Engineer: The target is the Nmd3 N-terminal domain-containing protein from Archaeoglobi.

Target sequence: MHPAKVQLRGFGGREIENLLKATNAEVLKVKEGVDLYFSDVNDARFFISKLKRIFRVRIKMSTESMGFKSRGKYLFVYCLRREK

Starting minibinder: QEEEIEEIIEEFLEFLEEIFKNMLKDAQEFMKQFKKLPKKNSPSAWKKFIEEIYDTVLNMFGMIMSNLIFFLELLIEAIEEEEEKKKKKKKQQ

Here is the predicted structure of the unmutated complex.
Amino acid sequence: MHPAKVQLRGFGGREIENLLKATNAEVLKVKEGVDLYFSDVNDARFFISKLKRIFRVRIKMSTESMGFKSRGKYLFVYCLRREK
Amino acid sequence: QEEEIEEIIEEFLEFLEEIFKNMLKDAQEFMKQFKKLPKKNSPSAWKKFIEEIYDTVLNMFGMIMSNLIFFLELLIEAIEEEEEKKKKKKKQQ
């Protein structure tokens, strides 16, 4: 298992409420939107696929350090920004 | 449509650039660790150093391949969605 974070940006809280309830991710509300922490990147990708079927989004793929010594210890990060 | 495909490709290329920047940073840290390794009879320290390099390379390669597969899936979906839209437009016209 490889962990992942999905960052939701530009969404209204109500329009994604049902998707957030259905996920097994840890949900964290932040200033910029909502962050979802998945223990398994495959669950994150499944969530992204479901969200793409409902909304038009731009997906940014990146990584984040998991600690002080970040050599090879990164998590997948997917930033999904709502588009019209 | 073709703009979505271009965006997916661009975002994957930016991910690769970020991974390469992280590889350079890790190489610099490994050089610092190499300079600090005891020169006298310390095989456990050398083994640990080599294992960290091995684990780092494996993890980064795995991340590249896993995201490559996801990137290809996103591309195929975007192409298929474009084809379905064209079919529906032709049937309505």
């Amino acid at each position: 298992m490889h962990p992942a974070k999905v960052q939701l940006r530009g969404f209204g809280g109500r329009e994604i409420e049902n998707l957030l309830k259905a996920t097994n991710a840890e949900v964290l509300k932040v200033k910029e939107g909502v962050d979802l922490y998945f223990s398994d990147v495959n669950d994150a990708r499944f969530f992204i696929s479901k969200l793409k079927r409902i909304f038009r989004v731009r997906i940014k793929m990146s990584t984040e350090s998991m600690g002080f010594k970040s050599r090879g210890k990164y998590l997948f990060v997917y930033c999904l920004r709502r588009e019209k | 449509q073709e703009e979505e495909i271009e965006e997916i490709i661009e975002e994957f290329l930016e991910f690769l650039e970020e991974i390469f920047k992280n590889m350079l940073k890790d190489a610099q840290e490994f050089m610092k660790q190499f300079k600090k390794l005891p020169k006298k009879n310390s095989p456990s320290a050398w083994k640990k150093f080599i294992e960290e390099i091995y684990d780092t390379v494996l993890n980064m390669f795995g991340m590249i391949m896993s995201n490559l597969i996801f990137f290809l899936e996103l591309l195929i979906e975007a192409i298929e969605e474009e084809e379905e839209k064209k079919k529906k437009k032709k049937k309505q016209q």

Analyst: All structures and binding effects here are computed predictions that experiments would have to confirm.

Engineer: What do Glu11Asp and Glu18Arg do in the binder's first helix?

Analyst: Predicted affinity is lower, so the starting design remains the parent. Asp11 keeps the salt bridge to target Arg58 and adds one to Lys60, but leaves Ile59. Arg18 loses glutamate's hydrogen bond to the target's Thr63 backbone and brings positive charge near Lys60. Repulsion may contribute, though neither edit is isolated.

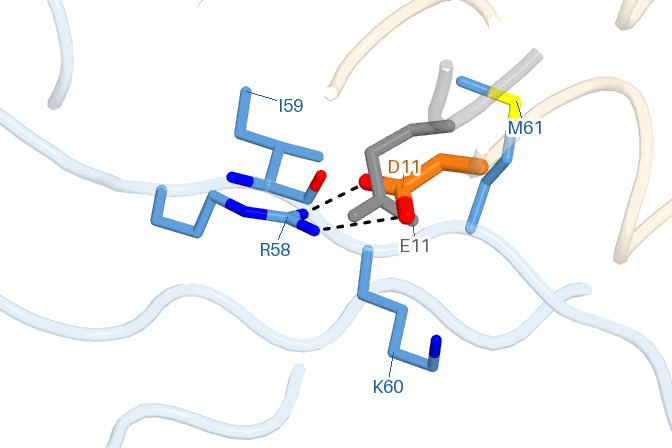
Glu11Asp beside target Arg58, Ile59 and Lys60, with the old side chain gray, the new one orange and target residues blue. Only one of the repeated predictions is pictured each time, with dashes for its possible hydrogen bonds; some don't hold up in repeat predictions, and the text doesn't count them.

Engineer: And Asn67Gln, in the second helix?

Analyst: It lowers predicted affinity. Glutamine still hydrogen-bonds to target Arg45 and Tyr78 and rests against Phe76. Contacts shift elsewhere, with binder Asn22 losing its bond to target Thr63, so the extra length may disturb the fit.

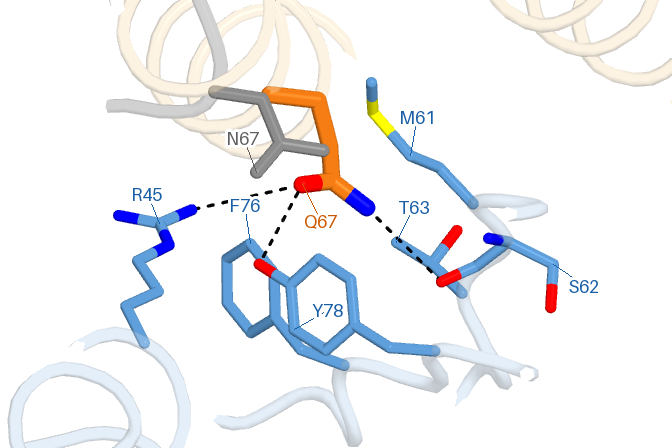
Asn67Gln with target Arg45, Phe76 and Tyr78.

Engineer: How does Glu18Leu fare?

Analyst: Predicted affinity comes out lower. Glutamate touches target Ser62 and hydrogen-bonds to the Thr63 backbone, whereas leucine only grazes Thr63. Losing that polar contact is a plausible cost.

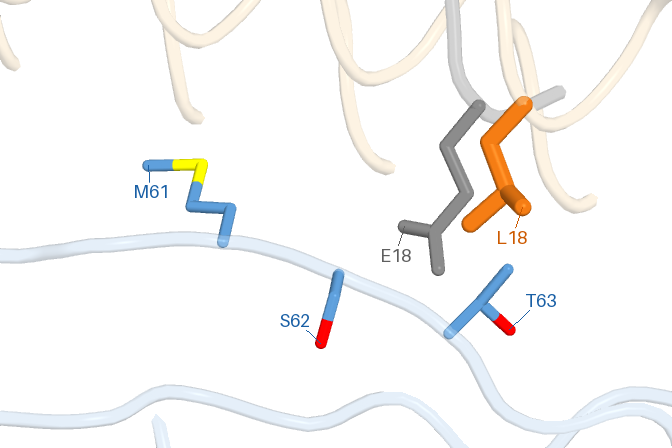
Glu18Leu near target Met61, Ser62 and Thr63.

Engineer: What about Asp26Gly, Asn59Ser and Met63Glu together?

Analyst: Predicted affinity is far lower, with no reliable bound structure. In the parent, Asp26 touches target Arg71, Asn59 bonds to the target's Gly72 backbone, and Met63 nestles against target His2, Thr63, Tyr74 and Phe76. A charge among those rings could be costly, as could a helix-loosening glycine.

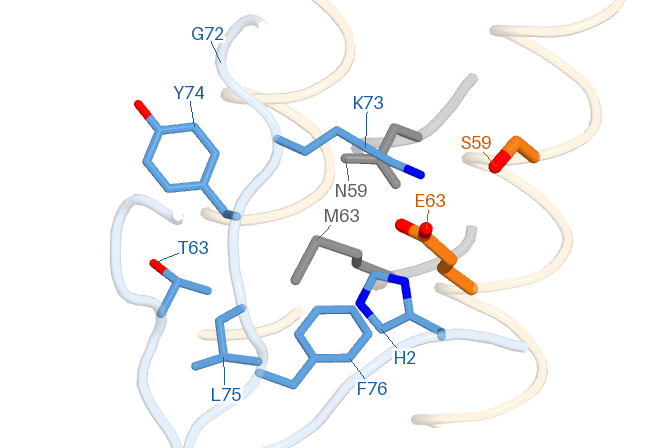
Met63Glu and Asn59Ser with target Thr63, Gly72, Tyr74 and Phe76.

Engineer: And Glu7Met with Met63Phe and Ser66Asn?

Analyst: This design has lower predicted affinity. Met7 removes a negative charge near target Glu83, Phe63 retains most of methionine's packing, and Asn66 still bonds to target Arg45. Binder Glu10, however, loses its salt bridge to target Arg58. No single edit can be blamed.

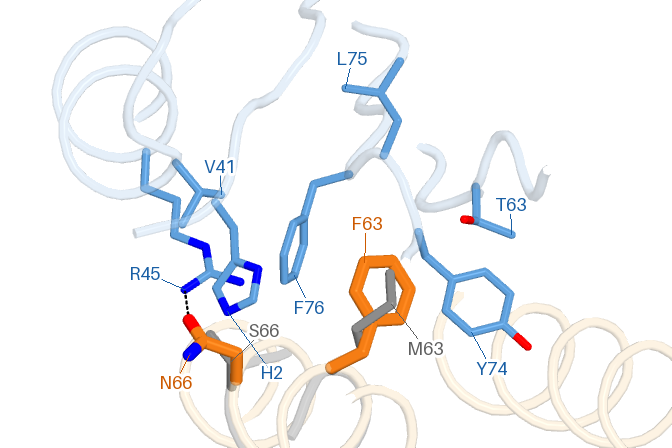
Met63Phe and Ser66Asn among target Arg45, Thr63, Tyr74 and Phe76.

Engineer: What comes of Asn22Ser plus Phe70Val?

Analyst: Much lower predicted affinity, and the binder cannot be placed with confidence. The parent's Phe70 lies against target Arg45, Ile48, Met61 and Tyr78, a patch valine is probably too small to cover. Shortening binder Asn22 may also sacrifice its contacts with target Thr63 and Tyr74.

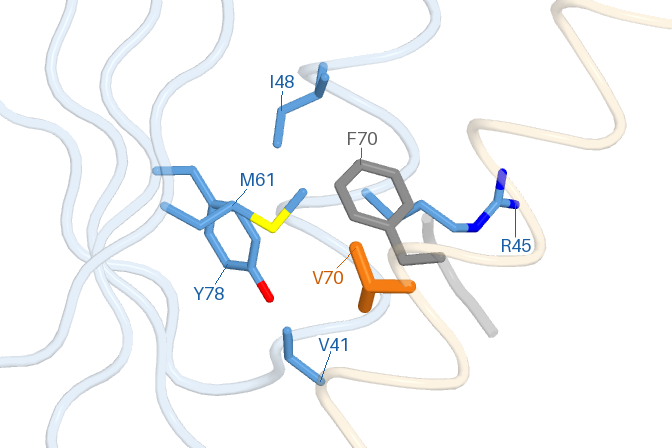
Phe70Val with target Arg45, Ile48, Met61 and Tyr78.

Engineer: What does Asn67Phe do?

Analyst: It sends predicted affinity far lower and leaves the binding geometry unresolved. Phenylalanine cannot make asparagine's hydrogen bonds to target Arg45 and Tyr78. Taken with the glutamine result, this suggests the site needs a side chain both short and polar.

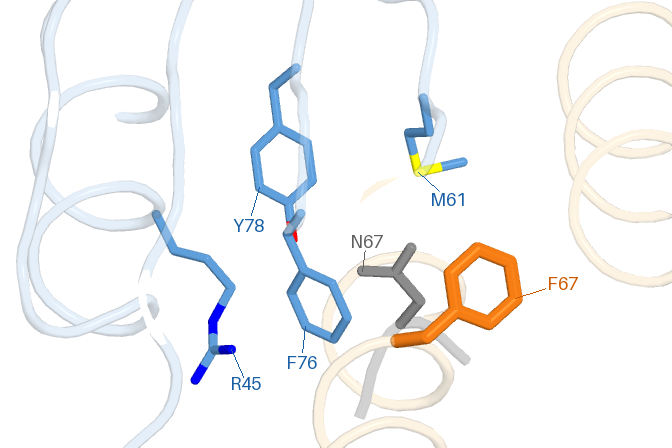
Asn67Phe beside target Arg45, Met61, Phe76 and Tyr78.

Engineer: How about Ile19Glu, in the first helix?

Analyst: Predicted affinity is higher, and this design becomes the parent. Isoleucine hardly reaches target Thr63, while glutamate hydrogen-bonds to it, probably a better match for a polar residue. Binder Glu18 and Asn22 give up their own bonds to that threonine, so those appear replaceable.

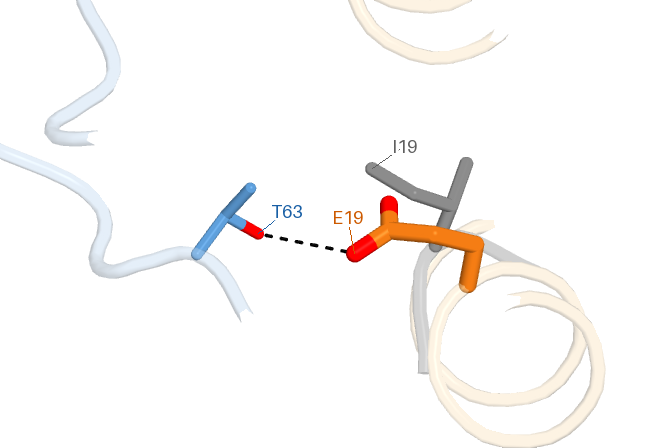
Ile19Glu next to target Thr63.

Engineer: And Glu81Ile, toward the end of the second helix?

Analyst: Predicted affinity is far lower than the new parent's. Neither side chain holds a steady contact with the target. Distant pairings rearrange, with binder Glu4 losing target Lys52 and binder Glu7 losing target Arg58 while others form, but the contacts do not explain so large a drop.

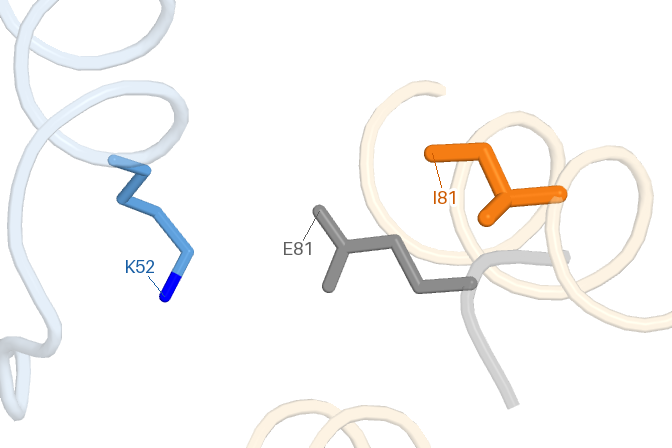
Glu81Ile shown with target Lys52.

Engineer: What happens with Lys48Glu, Thr56His and Lys85Glu, all in the second helix?

Analyst: Together they give higher predicted affinity, and all carry forward. Binder Thr56 only brushes target Ser70, but histidine lies against target Phe68, Arg71 and Gly72 and hydrogen-bonds to that loop's backbone. Binder position 48, previously out of contact, gains a salt bridge to target Arg71, while position 85 stays unengaged. A better hold on the loop is the likely reason, though the credit cannot be divided.

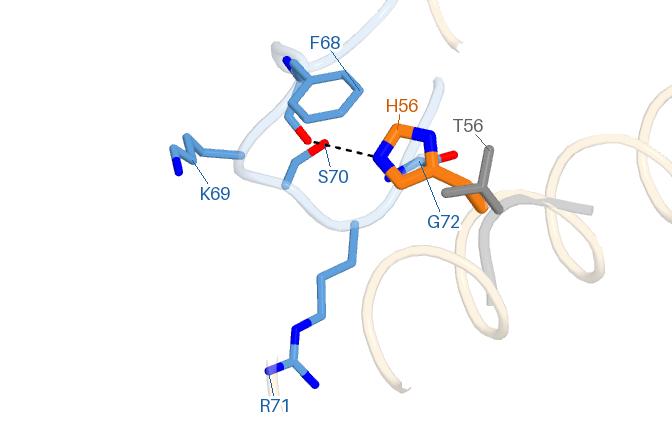
Thr56His along the target loop from Phe68 to Gly72.

Engineer: What about Gln33Trp in the first helix with Glu51Leu in the second?

Analyst: Predicted affinity moves higher, making this the parent. Tryptophan keeps glutamine's contact with target Phe68 and extends to Lys69, as suits a broad ring. Leu51 gives up a salt bridge to target Arg71, as does binder Glu48, and binder His56 loses some packing. Meanwhile, binder Glu52 gains hydrogen bonds to the backbone of target Ser70 and Arg71. Either edit could drive the gain.

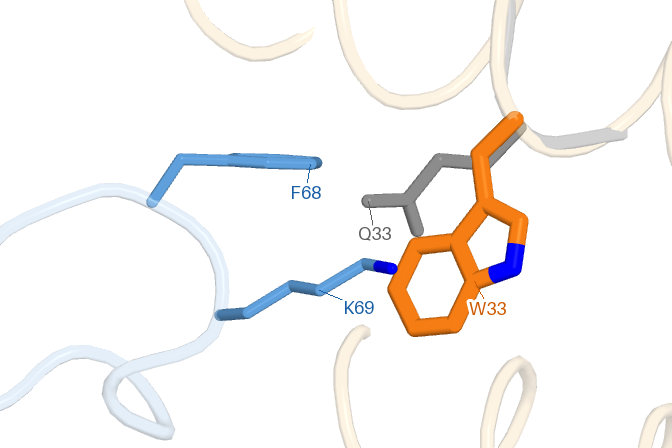
Gln33Trp beside target Phe68 and Lys69.

Engineer: And Phe30Met with Met60Ser?

Analyst: That pair lowers predicted affinity. Met30 touches target Phe68 as phenylalanine does, and binder position 60 has no lasting target contact before or after. Binder Glu52 loses its bond to target Ser70. Weaker aromatic packing or poorer support between the helices might be responsible.

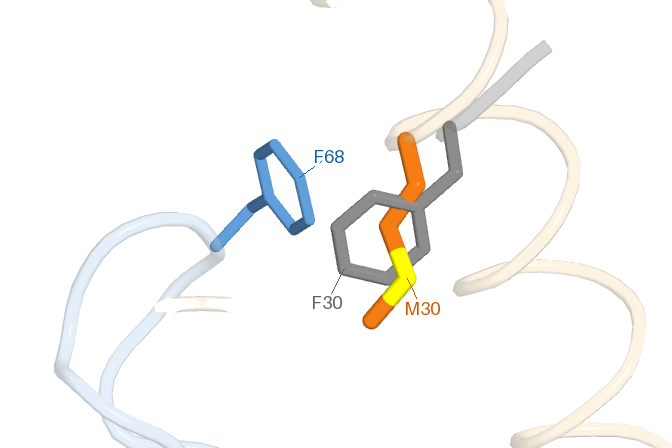
Phe30Met next to target Phe68.

Engineer: What does Glu52Asp change?

Analyst: Predicted affinity is lower. Aspartate forms salt bridges with target Lys69 and Arg71, but lacks glutamate's packing against them and its bonds to the loop backbone. Since the charge is unchanged, reach seems to matter.

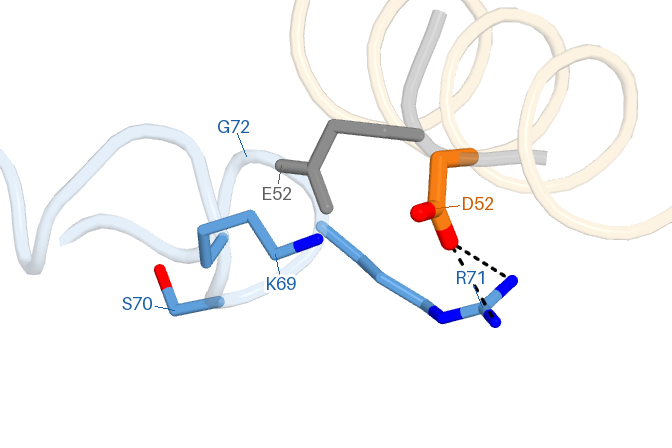
Glu52Asp with target Lys69, Ser70 and Arg71.

Engineer: Suppose Ile8Gln, Glu52Asp and Asn59Ala come together?

Analyst: Then predicted affinity is far lower. Asp52 retains only the salt bridge to target Arg71. Ala59 still touches target Gly72 and Tyr74, but loses asparagine's bond to the Arg71 backbone. Both edits probably loosen the hold on the loop. Binder position 8 has no steady target contact either way, leaving its share unclear.

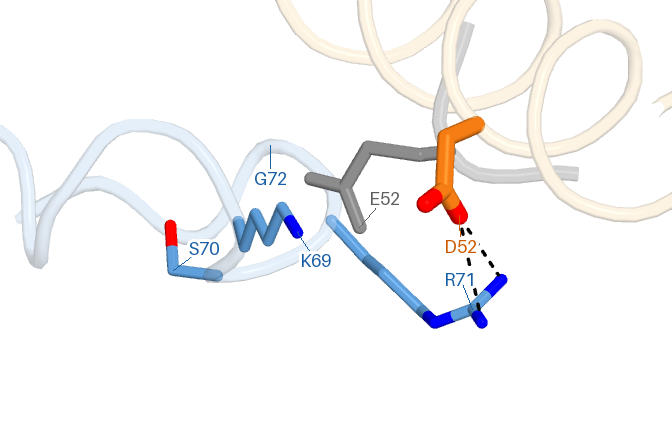
Glu52Asp beside the target stretch from Lys69 to Gly72.

Engineer: How does Phe15Tyr fare, in the first helix?

Analyst: Its predicted affinity is lower. Tyrosine keeps the contact with target Met61 and adds Ser62 and Thr63, so the contacts alone do not explain it. Perhaps the hydroxyl sheds water without finding a hydrogen-bond partner.

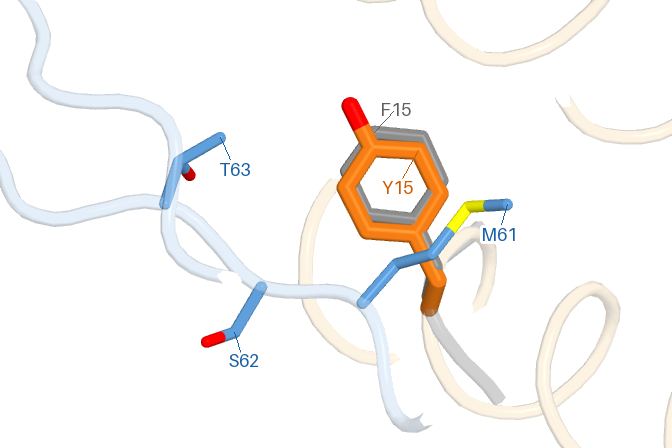
Phe15Tyr with target Met61, Ser62 and Thr63.

Engineer: What about just Glu52Asp and Asn59Ala?

Analyst: Predicted affinity is lower than the parent's, though less severely than with Ile8Gln included. The same bonds to the target's Ser70 and Arg71 backbone disappear. Glu52Asp is unfavorable alone, so the cost of Asn59Ala remains uncertain.

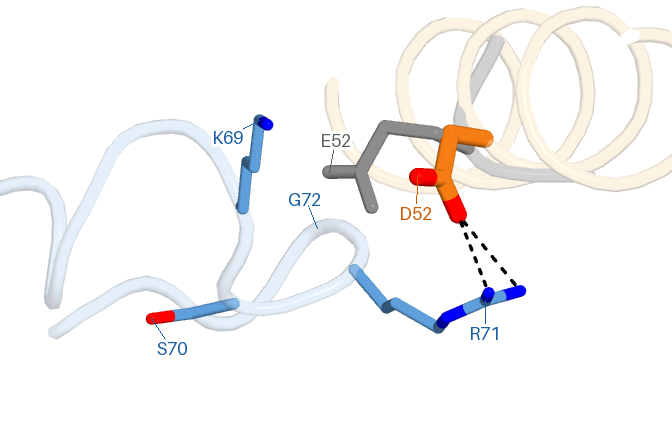
Glu52Asp near target Lys69, Ser70, Arg71 and Gly72.

Engineer: And Ile8Gln by itself?

Analyst: It gives lower predicted affinity, consistent with its deepening the loss in combination. Isoleucine makes no steady target contact, and glutamine merely skims target Lys52. The hydrophobic side chain may instead help hold the binder's helices together.

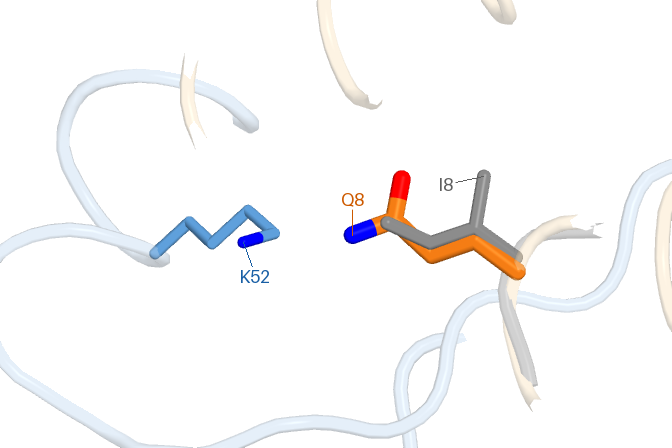
Ile8Gln near target Lys52.

Engineer: Which design is best overall?

Analyst: The one carrying Ile19Glu, Gln33Trp, Lys48Glu, Glu51Leu, Thr56His and Lys85Glu. Its predicted affinity is far higher than the starting design's, and its interface is confidently modelled.

Its sequence: QEEEIEEIIEEFLEFLEEEFKNMLKDAQEFMKWFKKLPKKNSPSAWKEFILEIYDHVLNMFGMIMSNLIFFLELLIEAIEEEEEEKKKKKKQQ

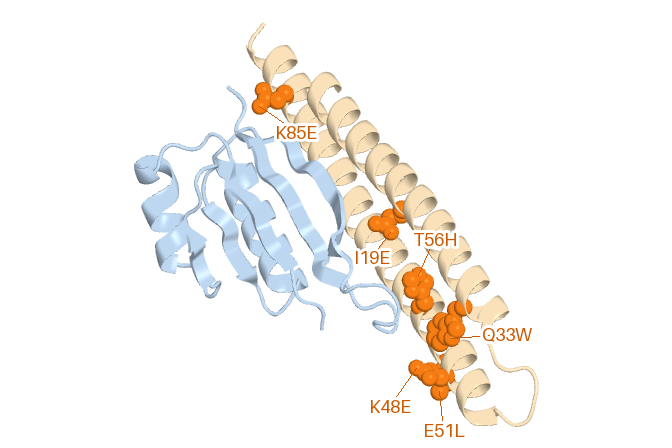
The whole final complex, with the target pale blue, the binder pale orange and side chains that differ from the start as orange spheres.

Engineer: What does this target want from a binder?

Analyst: The predictions favor glutamates at binder positions 4, 7, 10 and 11, facing the target's basic Lys52, Arg56 and Arg58. In the center, hydrophobic binder residues Phe15, Met63, Phe70 and Leu74 cover target Ile48, Ile59, Met61, Tyr74 and Phe76. Polar partners fit alongside: a compact Asn67 for target Arg45 and Tyr78, and Glu19 for target Thr63.

At the target's Phe68 to Gly72 loop, the favored design offers aromatic rings at binder positions 30 and 33, histidine at 56, and backbone hydrogen bonds from Glu52 and Asn59, although much of that evidence comes from combined edits.

The predictions argue against enlarging binder Asn67, shortening Glu52, adding a hydroxyl to Phe15 or putting leucine at 18, and less directly against charging Met63 or shrinking Phe70. They also favor keeping binder Ile8 and Glu81, even though neither steadily touches the target.